Client: The target is a bacterial type II toxin-antitoxin system toxin of the RelE/ParE family: MRVFKYRLFEKWAKKQGIIDDDLKKAVFEIENGLCDANLGGHVYKKRISRSGEGKRGAYRILYFMKQGDTIIFAHGFAKNEKDNISKTELEGFKIMAKAFLNLSPVQMNALIDNNTLIGLAND

The starting nanobody, numbered sequentially along its chain, is: QLQLVESGGGLVQAGGSLRLSCTASGSTDYMGWFRQGPGKEREFVAYIALFVGGTYYADSVKGRFTISRDNAKNTLYLQMNSLKSEDTAVYYCAAFSDDDDTGGQVWGKGTRVTVSS

Modelled complex:
Amino acid sequence: MRVFKYRLFEKWAKKQGIIDDDLKKAVFEIENGLCDANLGGHVYKKRISRSGEGKRGAYRILYFMKQGDTIIFAHGFAKNEKDNISKTELEGFKIMAKAFLNLSPVQMNALIDNNTLIGLAND
Amino acid sequence: QLQLVESGGGLVQAGGSLRLSCTASGSTDYMGWFRQGPGKEREFVAYIALFVGGTYYADSVKGRFTISRDNAKNTLYLQMNSLKSEDTAVYYCAAFSDDDDTGGQVWGKGTRVTVSS
């Protein structure tokens, strides 16, 4: 499966100290059918933690998924700051998911080239 | 911080037209319009995806409303034609913030549209 970070998610994740290895663990779990919620419209919610040691699932992320094809990490928030997103916010994320998941290969490459979509670091 | 300022609301007769504007203080990837009618929850109206150029509309406004953006002025527009009484609402501009501190959607204060029959 191809995995990307939306540019604004990457900025948020870096500010939180969330690294690509934390996200790779989440991808493994997602590929094994684990998510906290399917919010509809290809929008999903999952708990993640920073670092594999001494920390618990302190963050929640929204990701867009086309099953067997693409995962895009889109938005994140800390558990103690926000319990859930509003219905209005969710509608915005569903529109964003539709836009990103229906890109042609040429359009996708353009967004990768301009850093709107950022791959996970190679390991 | 990203700020959004709406303008162009007013009173208009049914069948009439109105153009809303929203000026953003900074860069955004997505901008859109939501609205809240009397006693209703805020609902989606239209979005524009700036990097992919796509426009998206709620079914209730499709064919009547047109969203557009002037990148030079950093301004989002909503052209509303064939207005109906059910279009009466406070219209809110929304964007996804490029500001790390907000981490989410940002809203303007809204502009009121009243459609009289």
């Amino acid at each position: 499966m191809r995995v990307f970070k939306y540019r604004l998610f990457e900025k948020w994740a870096k500010k939180q100290g969330i690294i690509d290895d934390d996200l790779k663990k989440a991808v493994f779990e997602i590929e094994n059918g684990l998510c906290d919620a399917n919010l509809g419209g290809h929008v999903y919610k999952k708990r993640i933690s920073r670092s594999g040691e001494g920390k618990r699932g302190a963050y929640r992320i929204l990701y867009f998924m086309k099953q067997g094809d693409t995962i895009i990490f889109a938005h994140g928030f800390a558990k103690n700051e926000k319990d859930n997103i509003s219905k209005t916010e969710l509608e915005g994320f569903k529109i964003m998911a539709k836009a990103f998941l229906n890109l042609s290969p040429v359009q996708m490459n353009a967004l990768i080239d301009n850093n709107t979509l950022i791959g996970l670091a190679n390991d | 911080q990203l700020q959004l300022v709406e303008s162009g609301g007013g009173l208009v007769q049914a069948g009439g037209s109105l153009r809303l504007s929203c000026t953003a203080s900074g860069s955004t990837d997505y901008m859109g319009w939501f609205r809240q009618g009397p006693g209703k929850e805020r609902e989606f109206v239209a979005y524009i995806a700036l990097f992919v150029g796509g426009t998206y509309y709620a079914d209730s406004v499709k064919g009547r409303f047109t969203i557009s953006r002037d990148n030079a002025k950093n301004t989002l527009y909503l052209q509303m034609n064939s207005l109906k009484s059910e279009d009466t609402a406070v219209y809110y501009c929304a964007a996804f913030s490029d500001d790390d501190d907000t981490g989410g959607q940002v809203w303007g204060k809204g502009t009121r549209v009243t459609v009289s029959s």

Consultant: All structures and binding outcomes here are computed predictions, not laboratory measurements.

Client: What do the binder mutations S97→T and Q105→N do?

Consultant: This mutant ranks lower than the start, which remains our reference, the best design so far. Neither can be placed reliably on the target, so contacts offer no explanation.

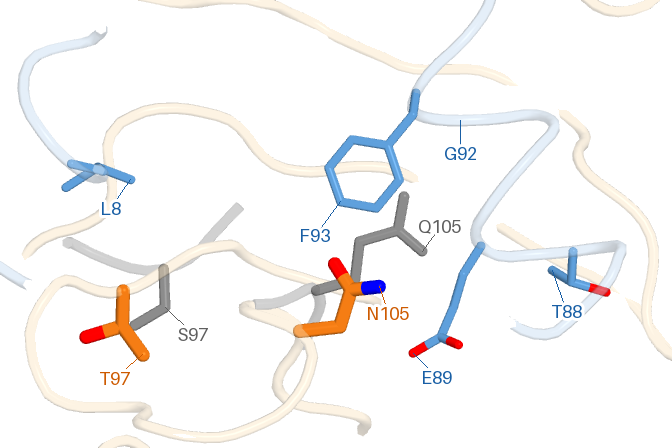
S97→T and Q105→N are shown with old side chains in gray, new ones in orange, and target L8, T88, E89, G92 and F93 in blue. The close-ups each come from a single predicted structure, whose polar contacts are dashed; a bond that most other predictions lack is treated as absent in the text.

Client: What about Y30→L?

Consultant: Predicted affinity is far higher, and this mutant becomes the reference. The previously uncertain binder now takes a defined position, with its L30 against target G92 and M96. A compact, nonpolar leucine probably fits this helix surface better than a bulky tyrosine.

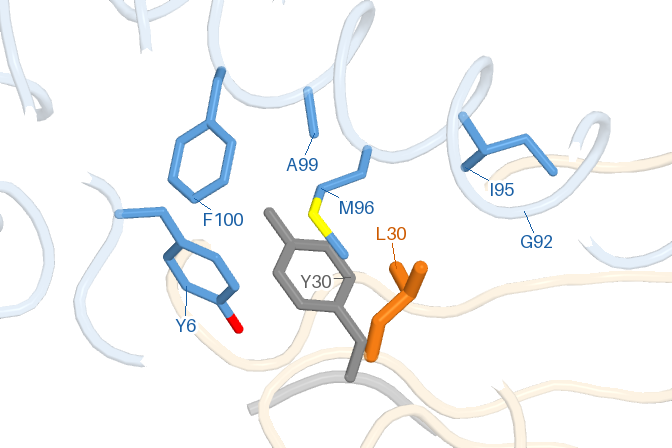
Y30→L is shown with target Y6, G92, I95, M96, A99 and F100.

Client: Keeping that leucine, how does Q105→H fare?

Consultant: It is expected to hurt. Binder Q105 hydrogen-bonds to the backbone of target T88 and E89 and rests against E89, whereas histidine only lies against target G92. The rigid ring apparently cannot reproduce the bonds of the flexible amide.

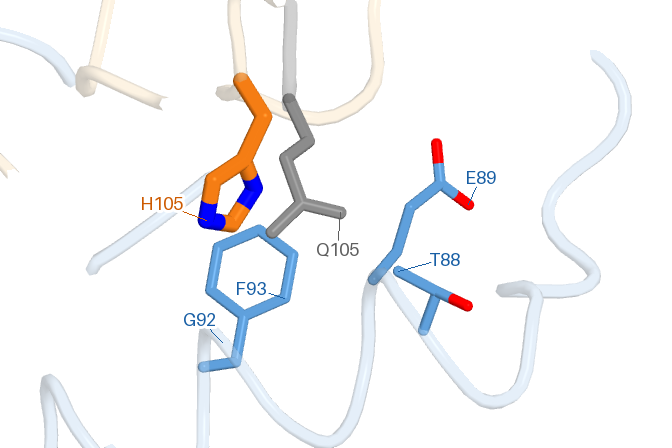
Q105→H appears beside target T88, E89, G92 and F93.

Client: And T102→S with Q105→R?

Consultant: The calculation strongly disfavors the pair. In the reference, binder T102 grazes target H75 and binder Q105 bonds to the target backbone, but the mutant has no dependable placement. Losing the glutamine may contribute, though the two effects cannot be separated.

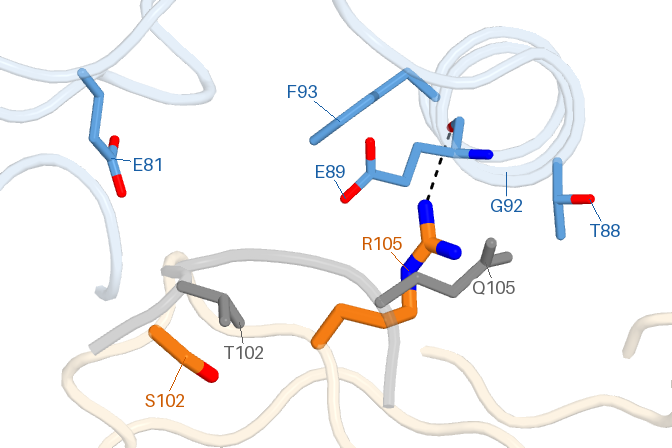
T102→S and Q105→R are shown with target E81, T88, E89, G92 and F93.

Client: What happens with F51→W and D98→W?

Consultant: Together they are expected to reduce affinity. At binder position 51, the larger ring keeps target F100 and L111 but trades A99 for T116. Position 98 leaves target L8 for H75 and F93, and binder F44 gains target E91. The new contacts seem not to make up for the old fit.

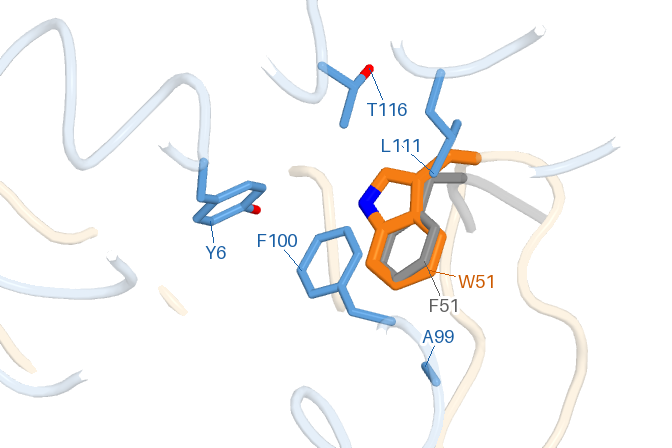
F51→W is drawn among target Y6, A99, F100, L111 and T116.

Client: How does D99→V compare?

Consultant: It ranks higher and is carried forward as the reference. Neither side chain makes a lasting target contact, but binder D101 gains a salt bridge to target K11, and binder Q105 gains a backbone hydrogen bond to target E89. The benefit is probably indirect, with valine altering the loop's shape or thinning its cluster of negative charges.

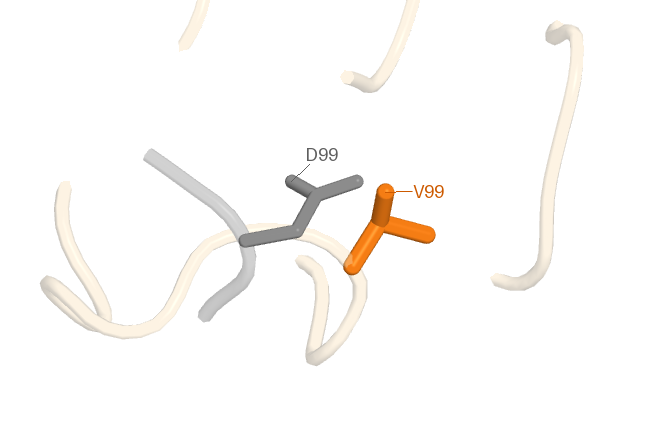
D99→V is shown with no target residue near enough to draw.

Client: What does T102→D do on that background?

Consultant: Predicted affinity is lower. Threonine brushes target W12, H75 and G76, while aspartate finds no steady partner. Binder V52 picks up target Q107, but binder D101 loses its bridge to target K11, and binder G103 its backbone bond to target H75. Another charge may unsettle this acidic loop.

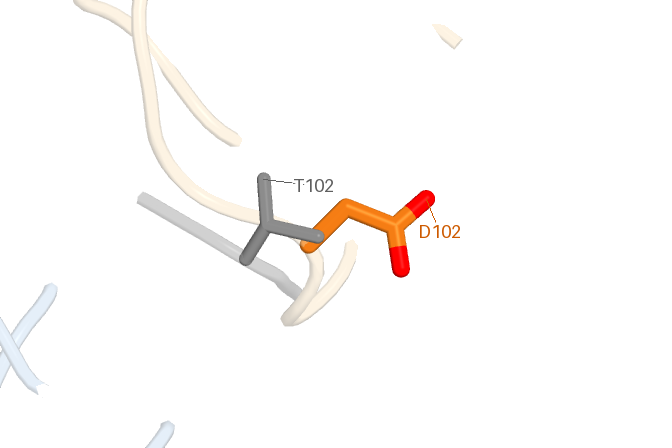
T102→D appears without any target residue in drawing range.

Client: And Y47→H?

Consultant: That mutant ranks far lower. Tyrosine covers target G92 and I95, while histidine contacts I95 and A99. Binder L30 also loses target G92, and binder D98 and D101 lose their contacts with target L8 and K11, respectively. The larger ring may seat the binder on the helix in a way that supports distant contacts.

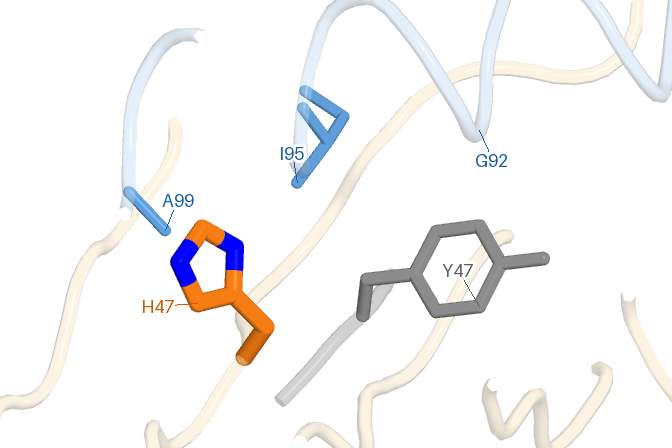
Y47→H is shown beside target G92, I95 and A99.

Client: What about reversing a charge with D98→R?

Consultant: It is expected to reduce affinity sharply. Binder D98 lies against target R7 and L8, with a salt bridge to R7 and a backbone hydrogen bond to K11. Arginine keeps only the L8 contact, plausibly because the neighboring positive charges repel it. Binder D100 gains a bridge to target K15, but binder D101 loses its bridge to target K11.

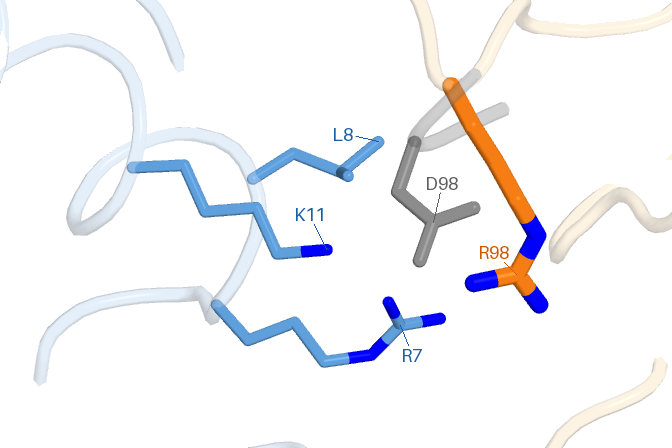
D98→R is drawn with target R7, L8 and K11.

Client: How do D29→W and G103→Q fare?

Consultant: They are disfavored by the calculation. Binder D29 hydrogen-bonds to target Y6 and pairs with the charge of R7, whereas tryptophan simply rests on target Y6 and M96. Glutamine at binder position 103 loses the backbone bond to target H75. Either loss of polar contacts could be responsible.

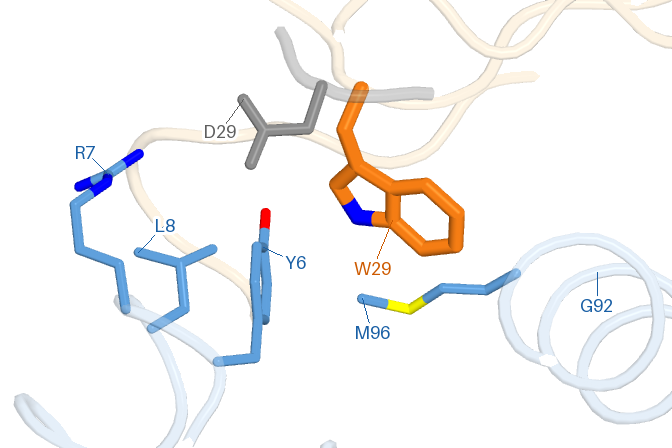
D29→W appears with target Y6, R7, L8, G92 and M96.

Client: What about F51→A together with F96→V?

Consultant: Predicted affinity is much lower. Binder F51 nestles against target A99, F100 and L111, while alanine only skims L111, N114 and T116. Binder F96 covers target G92, F93 and M96, while valine meets Y6 instead. Both mutations remove hydrophobic bulk, a likely cause, though their shares are unknown.

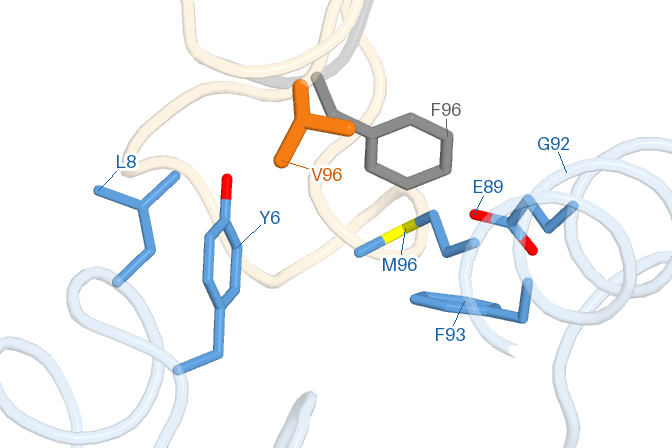
F96→V is shown among target Y6, L8, E89, G92, F93 and M96.

Client: And Y47→N with Q105→Y?

Consultant: This pair is expected to hurt badly. Asparagine keeps target I95 but loses G92. The new tyrosine reaches target G92, giving up glutamine's hydrogen bonds to T88 and E89. That fits earlier hints that position 47 needs a large ring and position 105 a long amide.

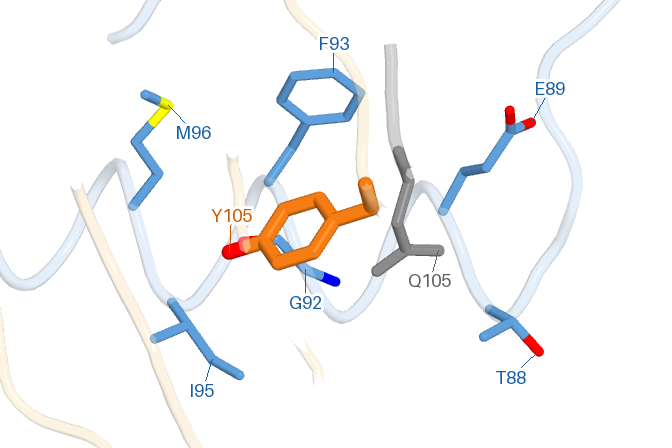
Q105→Y is drawn with target T88, E89, G92, F93, I95 and M96.

Client: What do S97→P and G104→S do?

Consultant: They are expected to enhance affinity, and both enter the reference. Binder G104 only grazes target H75 and E89, whereas serine hydrogen-bonds to E89. Proline keeps a light touch on target L8, extends it to Y6 and M96, and may stiffen the loop. Binder T102 now meets target L8 and bonds to H75, and binder L30 gains target I95. In exchange, binder D98 loses its bridge to target R7 and its contact with L8, and binder Y47 loses target G92. Neither mutation can be credited alone.

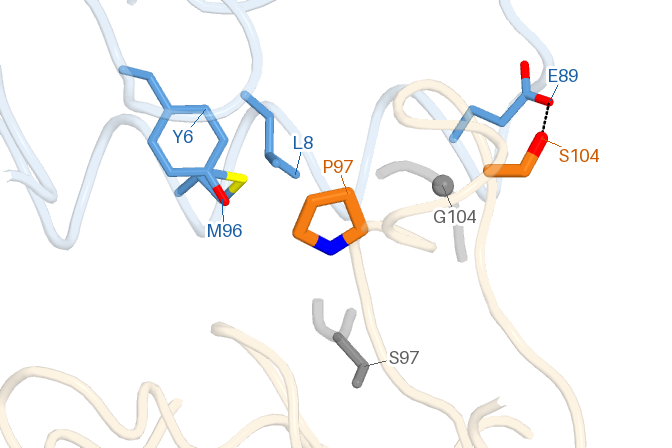
S97→P and G104→S are shown with target Y6, L8, E89 and M96, the old binder overlaid on the new pose.

Client: From there, how does F96→I compare?

Consultant: It ranks much lower. Phenylalanine spans target G92, F93 and M96, but isoleucine reaches only G92, and binder L30 slips off target I95. Hydrophobicity alone seems insufficient here, and the broad, flat ring probably matters.

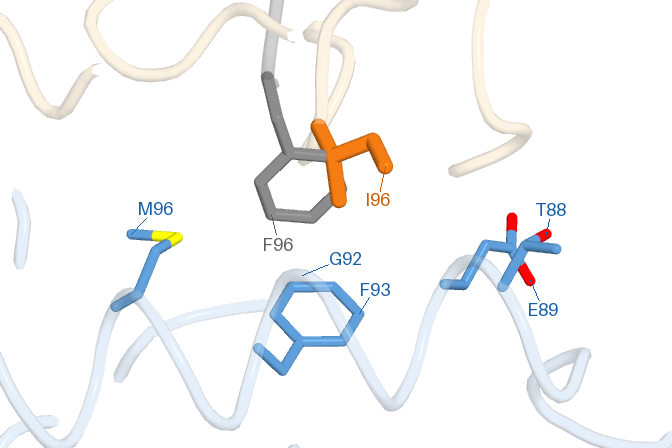
F96→I appears beside target T88, E89, G92, F93 and M96.

Client: What about L30→H with Q105→H?

Consultant: The combination is heavily disfavored by the calculation. In the reference, binder L30 sits on target G92, I95 and M96, and binder Q105 bonds to the backbone of target T88. The mutant cannot be positioned with confidence. Q105→H alone retains a pose on an earlier reference, so a polar ring at position 30 may add to the damage.

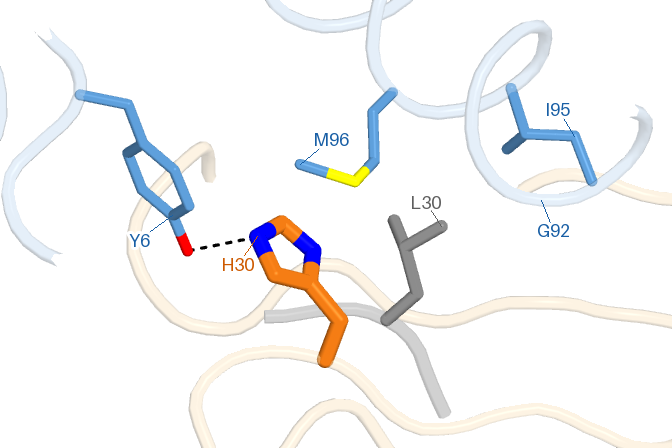
L30→H is shown with target Y6, G92, I95 and M96.

Client: And G103→A?

Consultant: Predicted affinity is far lower. Glycine lightly touches target H75, E89 and F93, while alanine presses on H75 and makes backbone hydrogen bonds to H75 and K82. However, binder T102 loses its contact with target L8 and its bond to H75, and binder L30 loses target I95. The added methyl may reshape the loop at a cost exceeding the local gains.

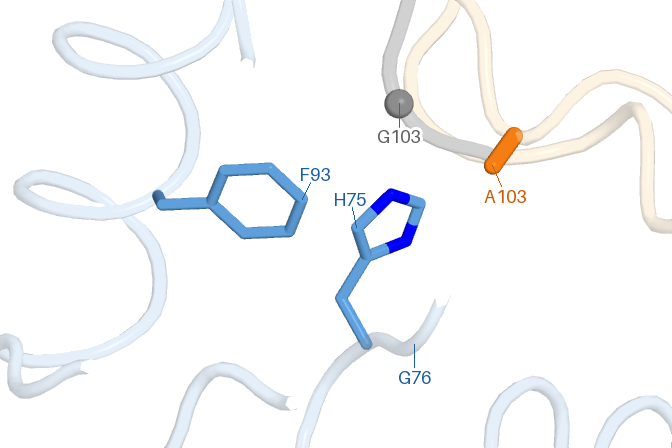
G103→A is drawn with target H75, G76 and F93.

Client: Which design ranks highest overall?

Consultant: The one carrying Y30→L, S97→P, D99→V and G104→S, with predicted affinity far above that of the start: QLQLVESGGGLVQAGGSLRLSCTASGSTDLMGWFRQGPGKEREFVAYIALFVGGTYYADSVKGRFTISRDNAKNTLYLQMNSLKSEDTAVYYCAAFPDVDDTGSQVWGKGTRVTVSS

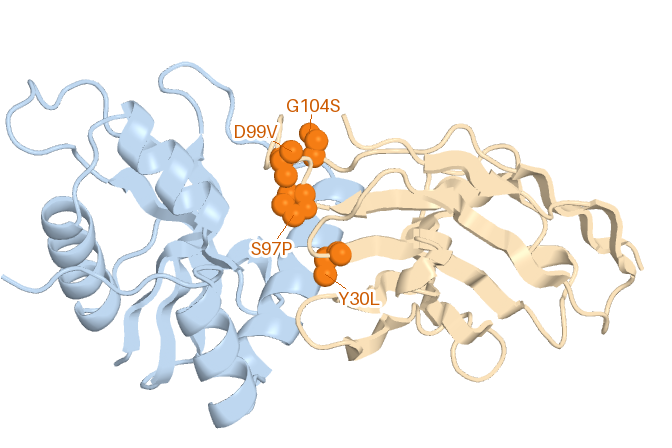
The whole complex shows the target in pale blue and the binder in pale orange, with side chains that differ from the start as orange spheres.

Client: So what does this target want from a binder?

Consultant: The predictions favor well-fitted hydrophobic cover for the target helix face from G92 to F100. The binder supplies leucine at 30, tyrosine at 47 and phenylalanines at 51 and 96. Its F44 and Y56 also contact that helix, though no mutant probes them.

Around this core, the predictions favor specific polar partners: binder D29 for target Y6 and R7, binder T102 for target H75, binder S104 for target E89, and binder Q105 for the backbone of target T88. The preferred binder loop has valine at 99, glycine at 103, and proline at 97 alongside S104.

They disfavor shrinking the rings at 47 and 96, tyrosine at 30, arginine at 98, aspartate at 102 and replacing the glutamine at 105. Changes at 29 and 51 also rank lower, but appear only in pairs. A new contact is expected to help only if it outweighs whatever it displaces elsewhere.